# Antibody Fv edits against an aldehyde ferredoxin oxidoreductase C-terminal domain-containing protein

The starting design is an antibody Fv modelled against an aldehyde ferredoxin oxidoreductase C-terminal domain-containing protein, possibly one domain of it. All structures and binding outcomes here come from computation, not measurement.

Target: MNGWANYETWNAALWIGNDEFLYNTAKACVTYREAGIETPWDKFVRCMTDGMIGRHLEKTGDGVAWDDPAIDADEMNEMLWEL

Starting design: VH: QVQLQQSDAELVKPGASVKISCKASGYTFTSHSIHWAKQKPEQGLEWIGYINPRNGDAKYNEKFKGKATLTADKSSSTAYMQLNSLTSEDSAVYFCKRSGSDHWGQGTTLTVSS VL: DIQMTQSPASLSVSVGETVTITCRASENVFNNLAWYQQKQGKSPQLLVYAASSLEDGVPSRFSGSGSGTQYSLKINSLQSEDFGSYYCQHGFDLPYTFGGGTRLEIK

The two are predicted to dock like this:
Amino acid sequence: MNGWANYETWNAALWIGNDEFLYNTAKACVTYREAGIETPWDKFVRCMTDGMIGRHLEKTGDGVAWDDPAIDADEMNEMLWEL
Amino acid sequence: QVQLQQSDAELVKPGASVKISCKASGYTFTSHSIHWAKQKPEQGLEWIGYINPRNGDAKYNEKFKGKATLTADKSSSTAYMQLNSLTSEDSAVYFCKRSGSDHWGQGTTLTVSS
Amino acid sequence: DIQMTQSPASLSVSVGETVTITCRASENVFNNLAWYQQKQGKSPQLLVYAASSLEDGVPSRFSGSGSGTQYSLKINSLQSEDFGSYYCQHGFDLPYTFGGGTRLEIK
Repeated sequence: MNGWANYETWNAALWIGNDEFLYNTAKACVTYREAGIETPWDKFVRCMTDGMIGRHLEKTGDGVAWDDPAIDADEMNEMLWEL
Repeated sequence: QVQLQQSDAELVKPGASVKISCKASGYTFTSHSIHWAKQKPEQGLEWIGYINPRNGDAKYNEKFKGKATLTADKSSSTAYMQLNSLTSEDSAVYFCKRSGSDHWGQGTTLTVSS
Repeated sequence: DIQMTQSPASLSVSVGETVTITCRASENVFNNLAWYQQKQGKSPQLLVYAASSLEDGVPSRFSGSGSGTQYSLKINSLQSEDFGSYYCQHGFDLPYTFGGGTRLEIK
């Protein structure tokens, strides 16, 4: 799917790359994670899905849940390392 | 349509335990974590922890480890918080809240009286 | 743990005035910051999420701002229904701590 594993992975990447809040949160997850225990993507998903703050933090603007099992975590981690 | 209904107020003696319930309706119970918070009179809110009802995973504020135990029952769509070894410092209103949206329970008042 | 220092602790103001409440985080929370209003005897209600996004149904006289470690809630042209308590909370990392609260009272 345009160089991504599937639609869900492409959509997650699209929104992180184009939303200032999501981009800055994702970038912080590379630095402020527990290295060796959680990947940047693990940290980002936890921040978005288990937080108390606002409904659209659970999903992309196109309705893809951040914890959707179809999202390819290896591809997301590759992207996050390059932010 | 989303509703979180908490159990009634409790009056208990020091040293006892209590289990506060939070019954969820209007959504798929396993799709959202349930958070718990404490509010003492004339004091602010404290975050206690959350329970993920899909897998039973709970995360706690370190301050409440050993005091609070969070569980969830999928079959009844109900989250629980058990508070152990109660003292007067545990007298408070306790709230549950669903993740991802602004849906709170109505609060459960706990009074620990010697 | 990220500490949230909220000020002022209380305010006595009149209807029609403009109020600003601040929260300082001990570490960057990357705009993962919410503001709640709480009426006496009620559960908190979300006003602002992601530092500056207004929750649906919240009057436009409320606004949130800030970034990094400094965040503010502003209430323009205060109405009688705005009296109560206000709390900030960060959502970046565990534990999800609240600010100490601000009690807004009628003068």

Each chain is numbered sequentially, and residues without a heavy-chain or light-chain label belong to the target. The Fv sits over the G51–H56 loop and a neighbouring helical surface. Both chains surround M52, the heavy chain hydrogen-bonds to D50, and light-chain aromatics cover A28 and Y32. Salt bridges reach K43, R55 and D67.

Each variant is built on and compared with the best design so far. Edits are carried forward only where stated.

Variant 1. Heavy-chain K97R changes a CDR-H3 lysine that touches M52 and hydrogen-bonds to its backbone, while light-chain D93K replaces the CDR-L3 salt-bridge partner of K43. The variant is predicted to bind worse. No reliable pose emerges, but charge repulsion at K43 or crowding at M52 could contribute.

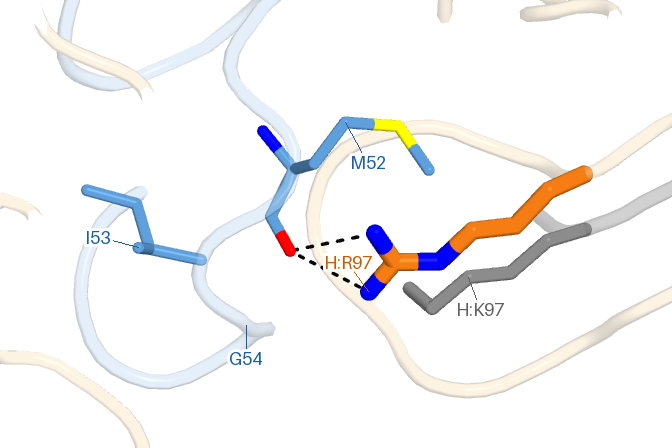
Heavy-chain K97R near target M52, I53 and G54, with the old side chain gray, the new one orange and target residues blue. Each close-up shows one of several predicted models, with close polar atoms joined by dashes; the text goes by what most predictions agree on, which may be fewer bonds.

Variant 2. Heavy-chain G100S alters a CDR-H3 glycine that makes a backbone hydrogen bond with R55. Light-chain Y49H replaces a framework tyrosine that lies against I53, G54 and H56 and hydrogen-bonds to H56. The pair is predicted to be neutral. Serine bonds to the M48 and G51 backbones instead, while histidine retains only packing on G54 and H56, so gains and losses may cancel.

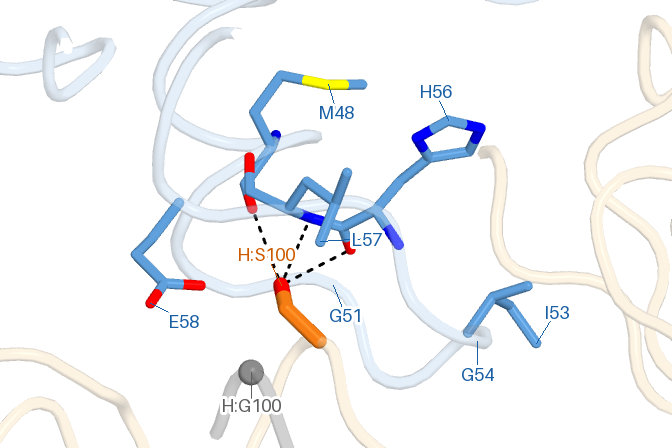
Heavy-chain G100S with target M48, G51 and E58.

Variant 3. Heavy-chain S33T changes a CDR-H1 hydrogen-bond partner of D50, and light-chain L33P replaces a CDR-L1 residue grazing I53. Predicted binding is essentially unchanged. Threonine only brushes T49 and G51, proline makes no lasting contact, and light-chain Q89 picks up I53. The lost hydrogen bond seems dispensable here.

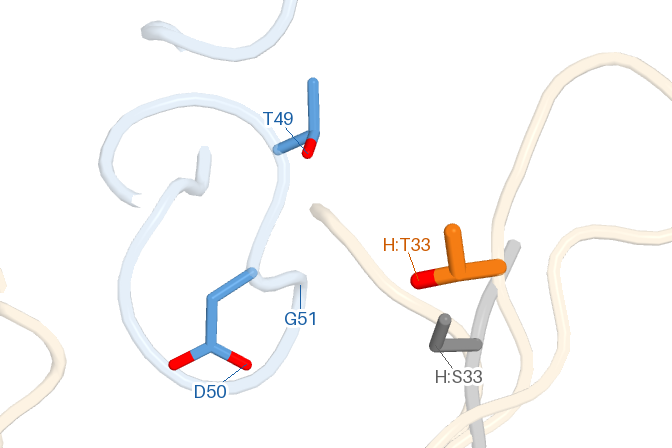
Heavy-chain S33T beside target T49, D50 and G51.

Variant 4. Heavy-chain G100S, at the glycine bonded to R55, is paired with light-chain Y96M, at a CDR-L3 tyrosine resting on G51. This is a far better predicted binder, and both edits are carried forward. The pose shifts: serine hydrogen-bonds to T49, D50, R55 and E58, largely through backbone atoms, and methionine packs on D50. Heavy-chain Y50 and light-chain G91 reach R46, while CDR-H1 loses its bonds to D50 and E58. Since G100S also appears in neutral variant 2, the slimmer, flexible methionine may permit this arrangement, though neither edit is tested alone.

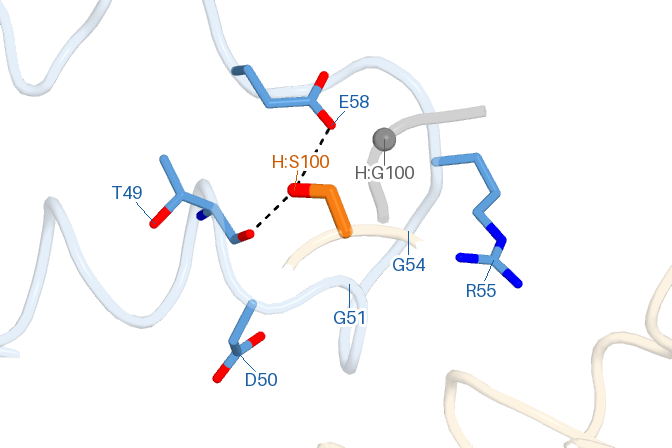
Heavy-chain G100S among target T49, D50, R55 and E58.

Variant 5. Light-chain A50V enlarges a CDR-L2 alanine that touches I53 and shares a backbone hydrogen bond with M52. Light-chain D93N neutralizes the aspartate that pairs with K43 but lies near acidic E34 and E38. By the model, this variant is less likely to bind. Valine merely packs on M52, and asparagine touches E34 and hydrogen-bonds to K43. Losing the backbone bond and salt bridge may outweigh any relief of repulsion.

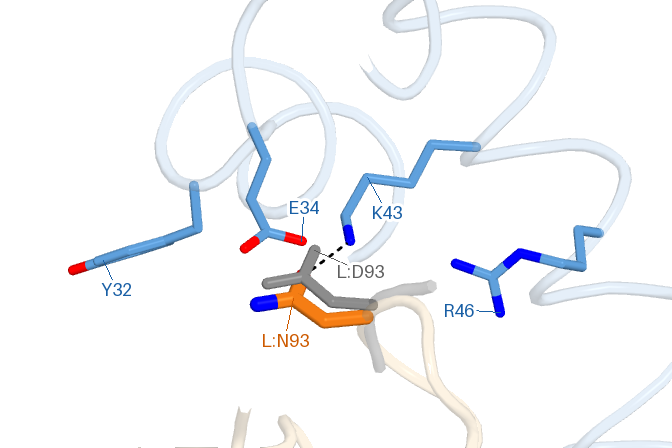
Light-chain D93N near target E34, K43 and R46.

Variant 6. Heavy-chain R54N replaces the CDR-H2 salt-bridge partner of D67, and light-chain Y49D replaces the tyrosine now lying on G54 and R55. The combination is predicted to be deleterious. Aspartate forms a salt bridge with R55, but asparagine only grazes P69, and CDR-H3 loses hydrogen bonds to T49 and E58. The new charge pair apparently cannot cover these losses.

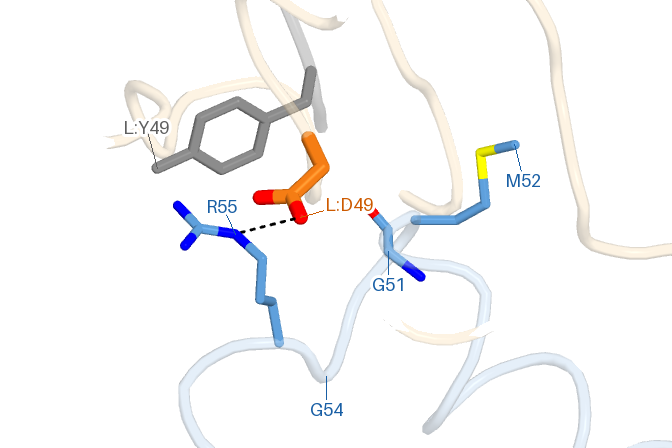
Light-chain Y49D beside target M52, G54 and R55.

Variant 7. Heavy-chain S100G removes the serine bonded to T49, D50, R55 and E58, while light-chain Y49W enlarges the ring on G54 and R55. The result is a poorer predicted binder. Glycine keeps only a backbone bond with R55, and tryptophan lies on G54, H56 and L57. The depleted hydrogen-bond network is a plausible cause.

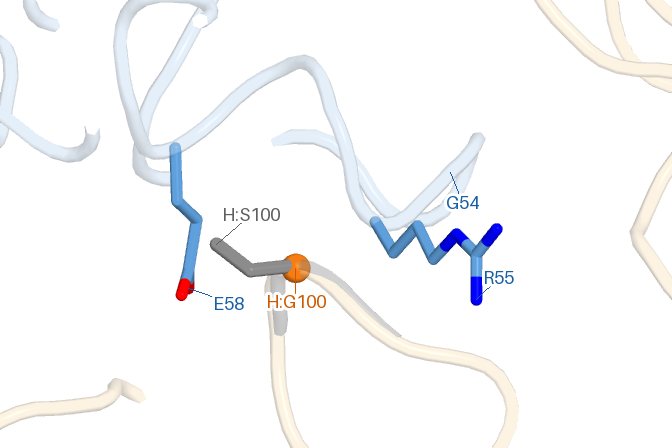
Heavy-chain S100G with target G54, R55 and E58, the old binder overlaid on the new pose.

Variant 8. Heavy-chain S99N changes a CDR-H3 serine that touches D50 and bonds to the T49 backbone. Light-chain L94Y replaces a CDR-L3 leucine packed against I37, E38 and R46. The variant is predicted to bind worse. The pose moves, with asparagine keeping the T49 bond and tyrosine bonding to D50. Both tyrosine and heavy-chain Y50 lack the earlier R46 packing, suggesting that the larger side chains disturb the fit.

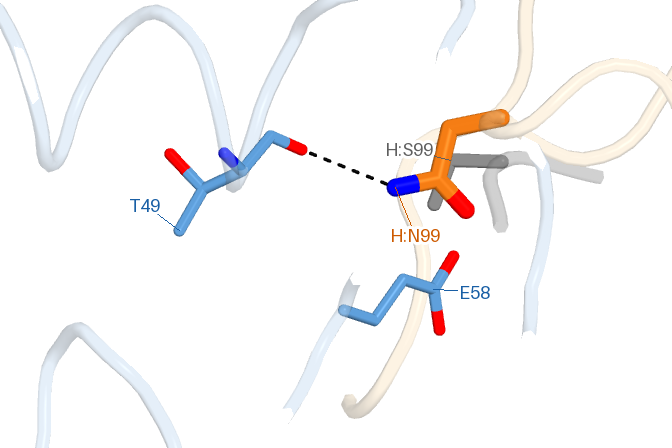
Heavy-chain S99N with target T49 and E58, the old binder overlaid on the new pose.

Variant 9. Light-chain G91E adds a side chain to the CDR-L3 glycine whose backbone bonds to R46. Light-chain L94V shortens the leucine on I37, E38 and R46. The model makes binding much less likely. In a shifted pose, glutamate bonds to the M52 and I53 backbones, while valine scarcely reaches R46 and heavy-chain Y50 leaves it. The weakened hold on R46 may explain the decline.

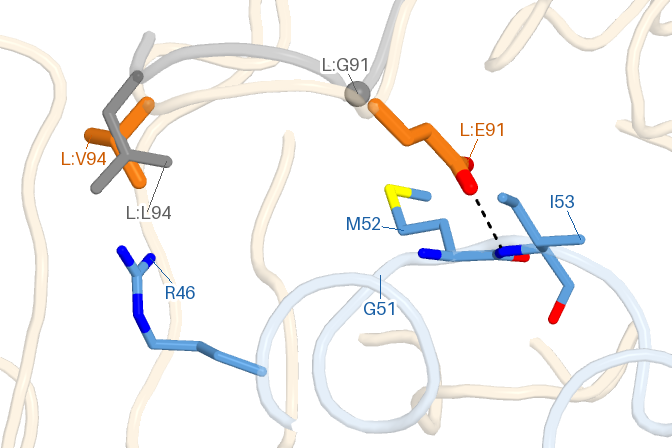
Light-chain G91E and L94V with target R46, M52 and I53, the old binder overlaid on the new pose.

Variant 10. Light-chain F92E replaces a CDR-L3 ring that packs on Y32 and K43, at a position with backbone bonds to K43 and R46. Light-chain D93E lengthens the salt-bridge partner of K43. Together they are predicted to be deleterious. Light-chain E92 takes over the salt bridge, while its neighbour only skims Y32 and R46. The charge pair is thus merely relocated, and the lost aromatic packing probably matters.

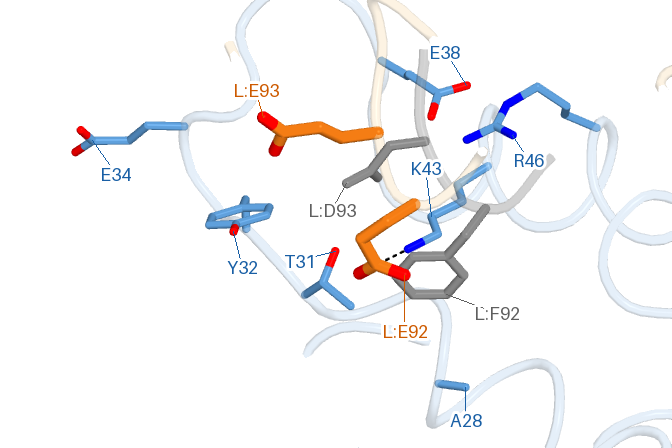
Light-chain F92E and D93E near target Y32, K43 and R46.

Variant 11. Heavy-chain K59L changes a CDR-H2 lysine with no persistent target contact, and light-chain Y49Q removes the ring on G54 and R55. This variant is predicted to bind far worse. It has no dependable pose, so contacts cannot explain the drop.

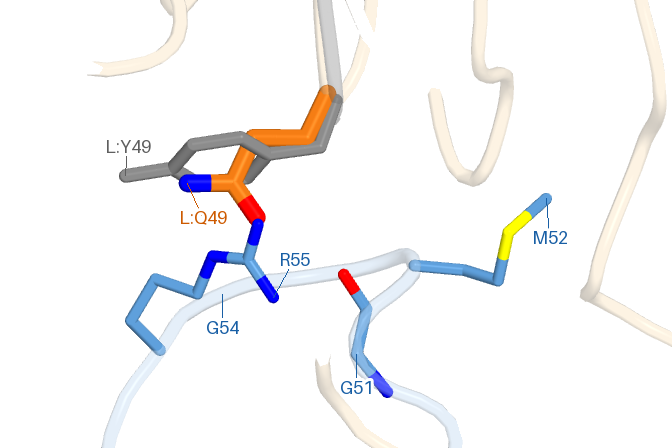
Light-chain Y49Q with target G54 and R55, the variant overlaid on the earlier design's pose.

Variant 12. Heavy-chain S100Y replaces the serine bonded to T49, D50, R55 and E58, and light-chain Y49E replaces the tyrosine on G54 and R55. A much poorer predicted binder results. The new tyrosine packs on T49, L57 and E58 but lacks the D50 and E58 bonds, and heavy-chain S99 releases T49. Glutamate bonds to G54, R55 and H56. Bulk may disrupt CDR-H3, though the contacts hardly explain so large a fall.

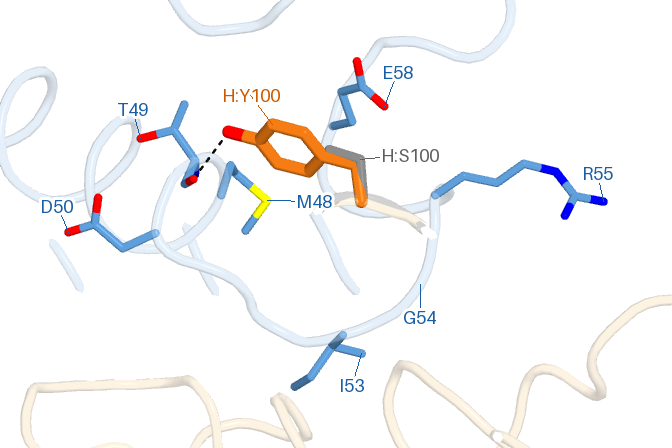
Heavy-chain S100Y with target T49, R55 and E58, the old binder overlaid on the new pose.

Variant 13. Heavy-chain S101E changes a CDR-H3 serine grazing R55, and light-chain N32D changes a CDR-L1 asparagine resting on I53. The pair is predicted to be beneficial and is carried forward. Glutamate packs on M52, aspartate hydrogen-bonds to the M52 and I53 backbones, and heavy-chain S33 and H35 bond to D50. Carboxylates accept hydrogen bonds well from backbone amides, which may help secure this loop, but either edit could be responsible.

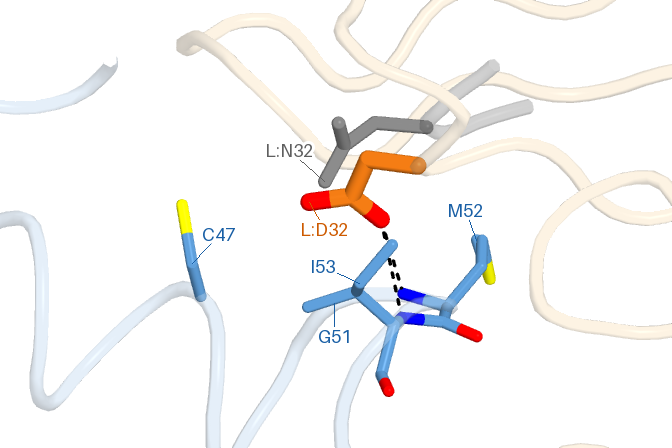
Light-chain N32D beside target G51, M52 and I53.

Variant 14. Heavy-chain Y50W enlarges the CDR-H2 ring on R46 and D50, while heavy-chain R54K swaps the basic partner of D67. Binding becomes less likely, by the model. Lysine preserves the salt bridge, but tryptophan touches only D50, again suggesting a role for R46 packing.

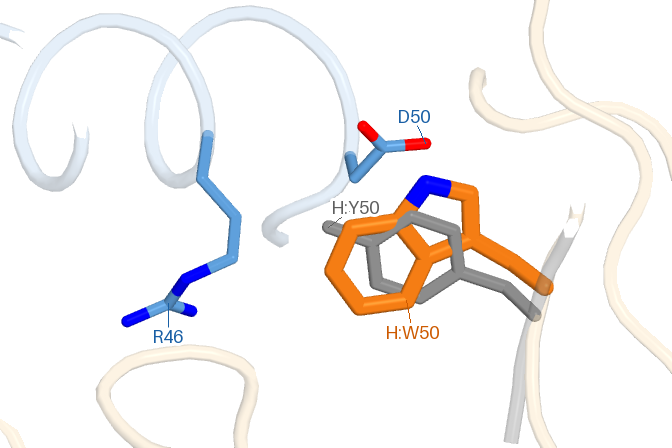
Heavy-chain Y50W with target R46 and D50.

Variant 15. Light-chain F30Y adds a hydroxyl to the CDR-L1 ring on A28 and Y32. Light-chain D32Y replaces the aspartate bonded to M52 and I53. The variant is a far poorer predicted binder. The first tyrosine retains only A28, while the second spreads across F21, T25, C47, G51 and I53 and bonds to T25. Its bulk may displace the loop, as both backbone bonds disappear along with light-chain packing on R55 and H56.

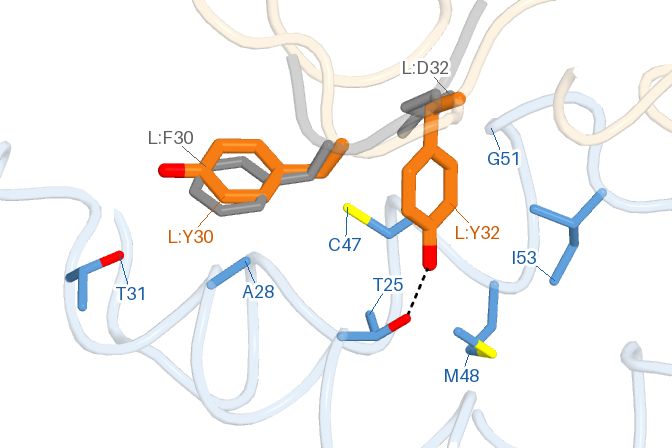
Light-chain D32Y and F30Y near target T25, A28 and I53.

## Final design

The best design is variant 13, which carries heavy-chain G100S and S101E and light-chain N32D and Y96M. It has a confidently modelled interface and is predicted to bind far better than the start.

Final design: VH: QVQLQQSDAELVKPGASVKISCKASGYTFTSHSIHWAKQKPEQGLEWIGYINPRNGDAKYNEKFKGKATLTADKSSSTAYMQLNSLTSEDSAVYFCKRSSEDHWGQGTTLTVSS VL: DIQMTQSPASLSVSVGETVTITCRASENVFNDLAWYQQKQGKSPQLLVYAASSLEDGVPSRFSGSGSGTQYSLKINSLQSEDFGSYYCQHGFDLPMTFGGGTRLEIK

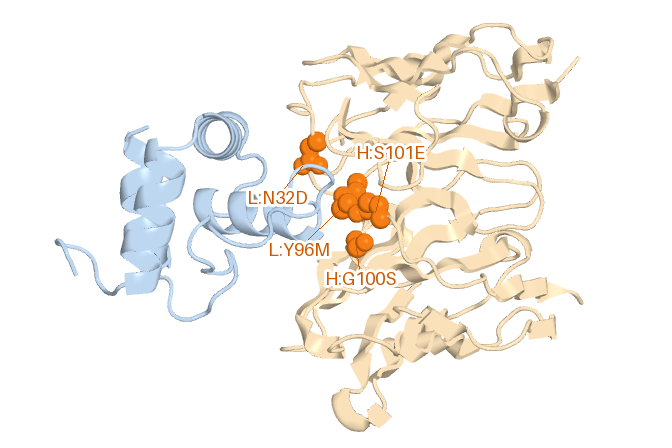
The final complex, with the target pale blue, the binder pale orange and side chains differing from the start as orange spheres.

## What the predictions favor

Because every edit is paired, these preferences are inferences. At the M52–I53 loop, the predictions favor a compact hydrogen-bond acceptor at light-chain 32, alanine at light-chain 50 and glutamate at heavy-chain 101. Around T49 and D50 they favor serines at heavy-chain 99 and 100, with flexible methionine at light-chain 96, although the last two are not among the final model's main contacts.

R46 is best held by heavy-chain Y50 and light-chain G91 and L94. Light-chain phenylalanines 30 and 92 suit A28 and Y32, and light-chain Y49 suits R55 and H56, with histidine tolerated in the starting design. Light-chain D93 and E55 and heavy-chain R54 supply opposite charges for K43, R55 and D67.

The predictions argue against bulky residues at heavy-chain 100 or light-chain 32, against trading aromatic packing for charge, and against adding contacts at the expense of those on R46.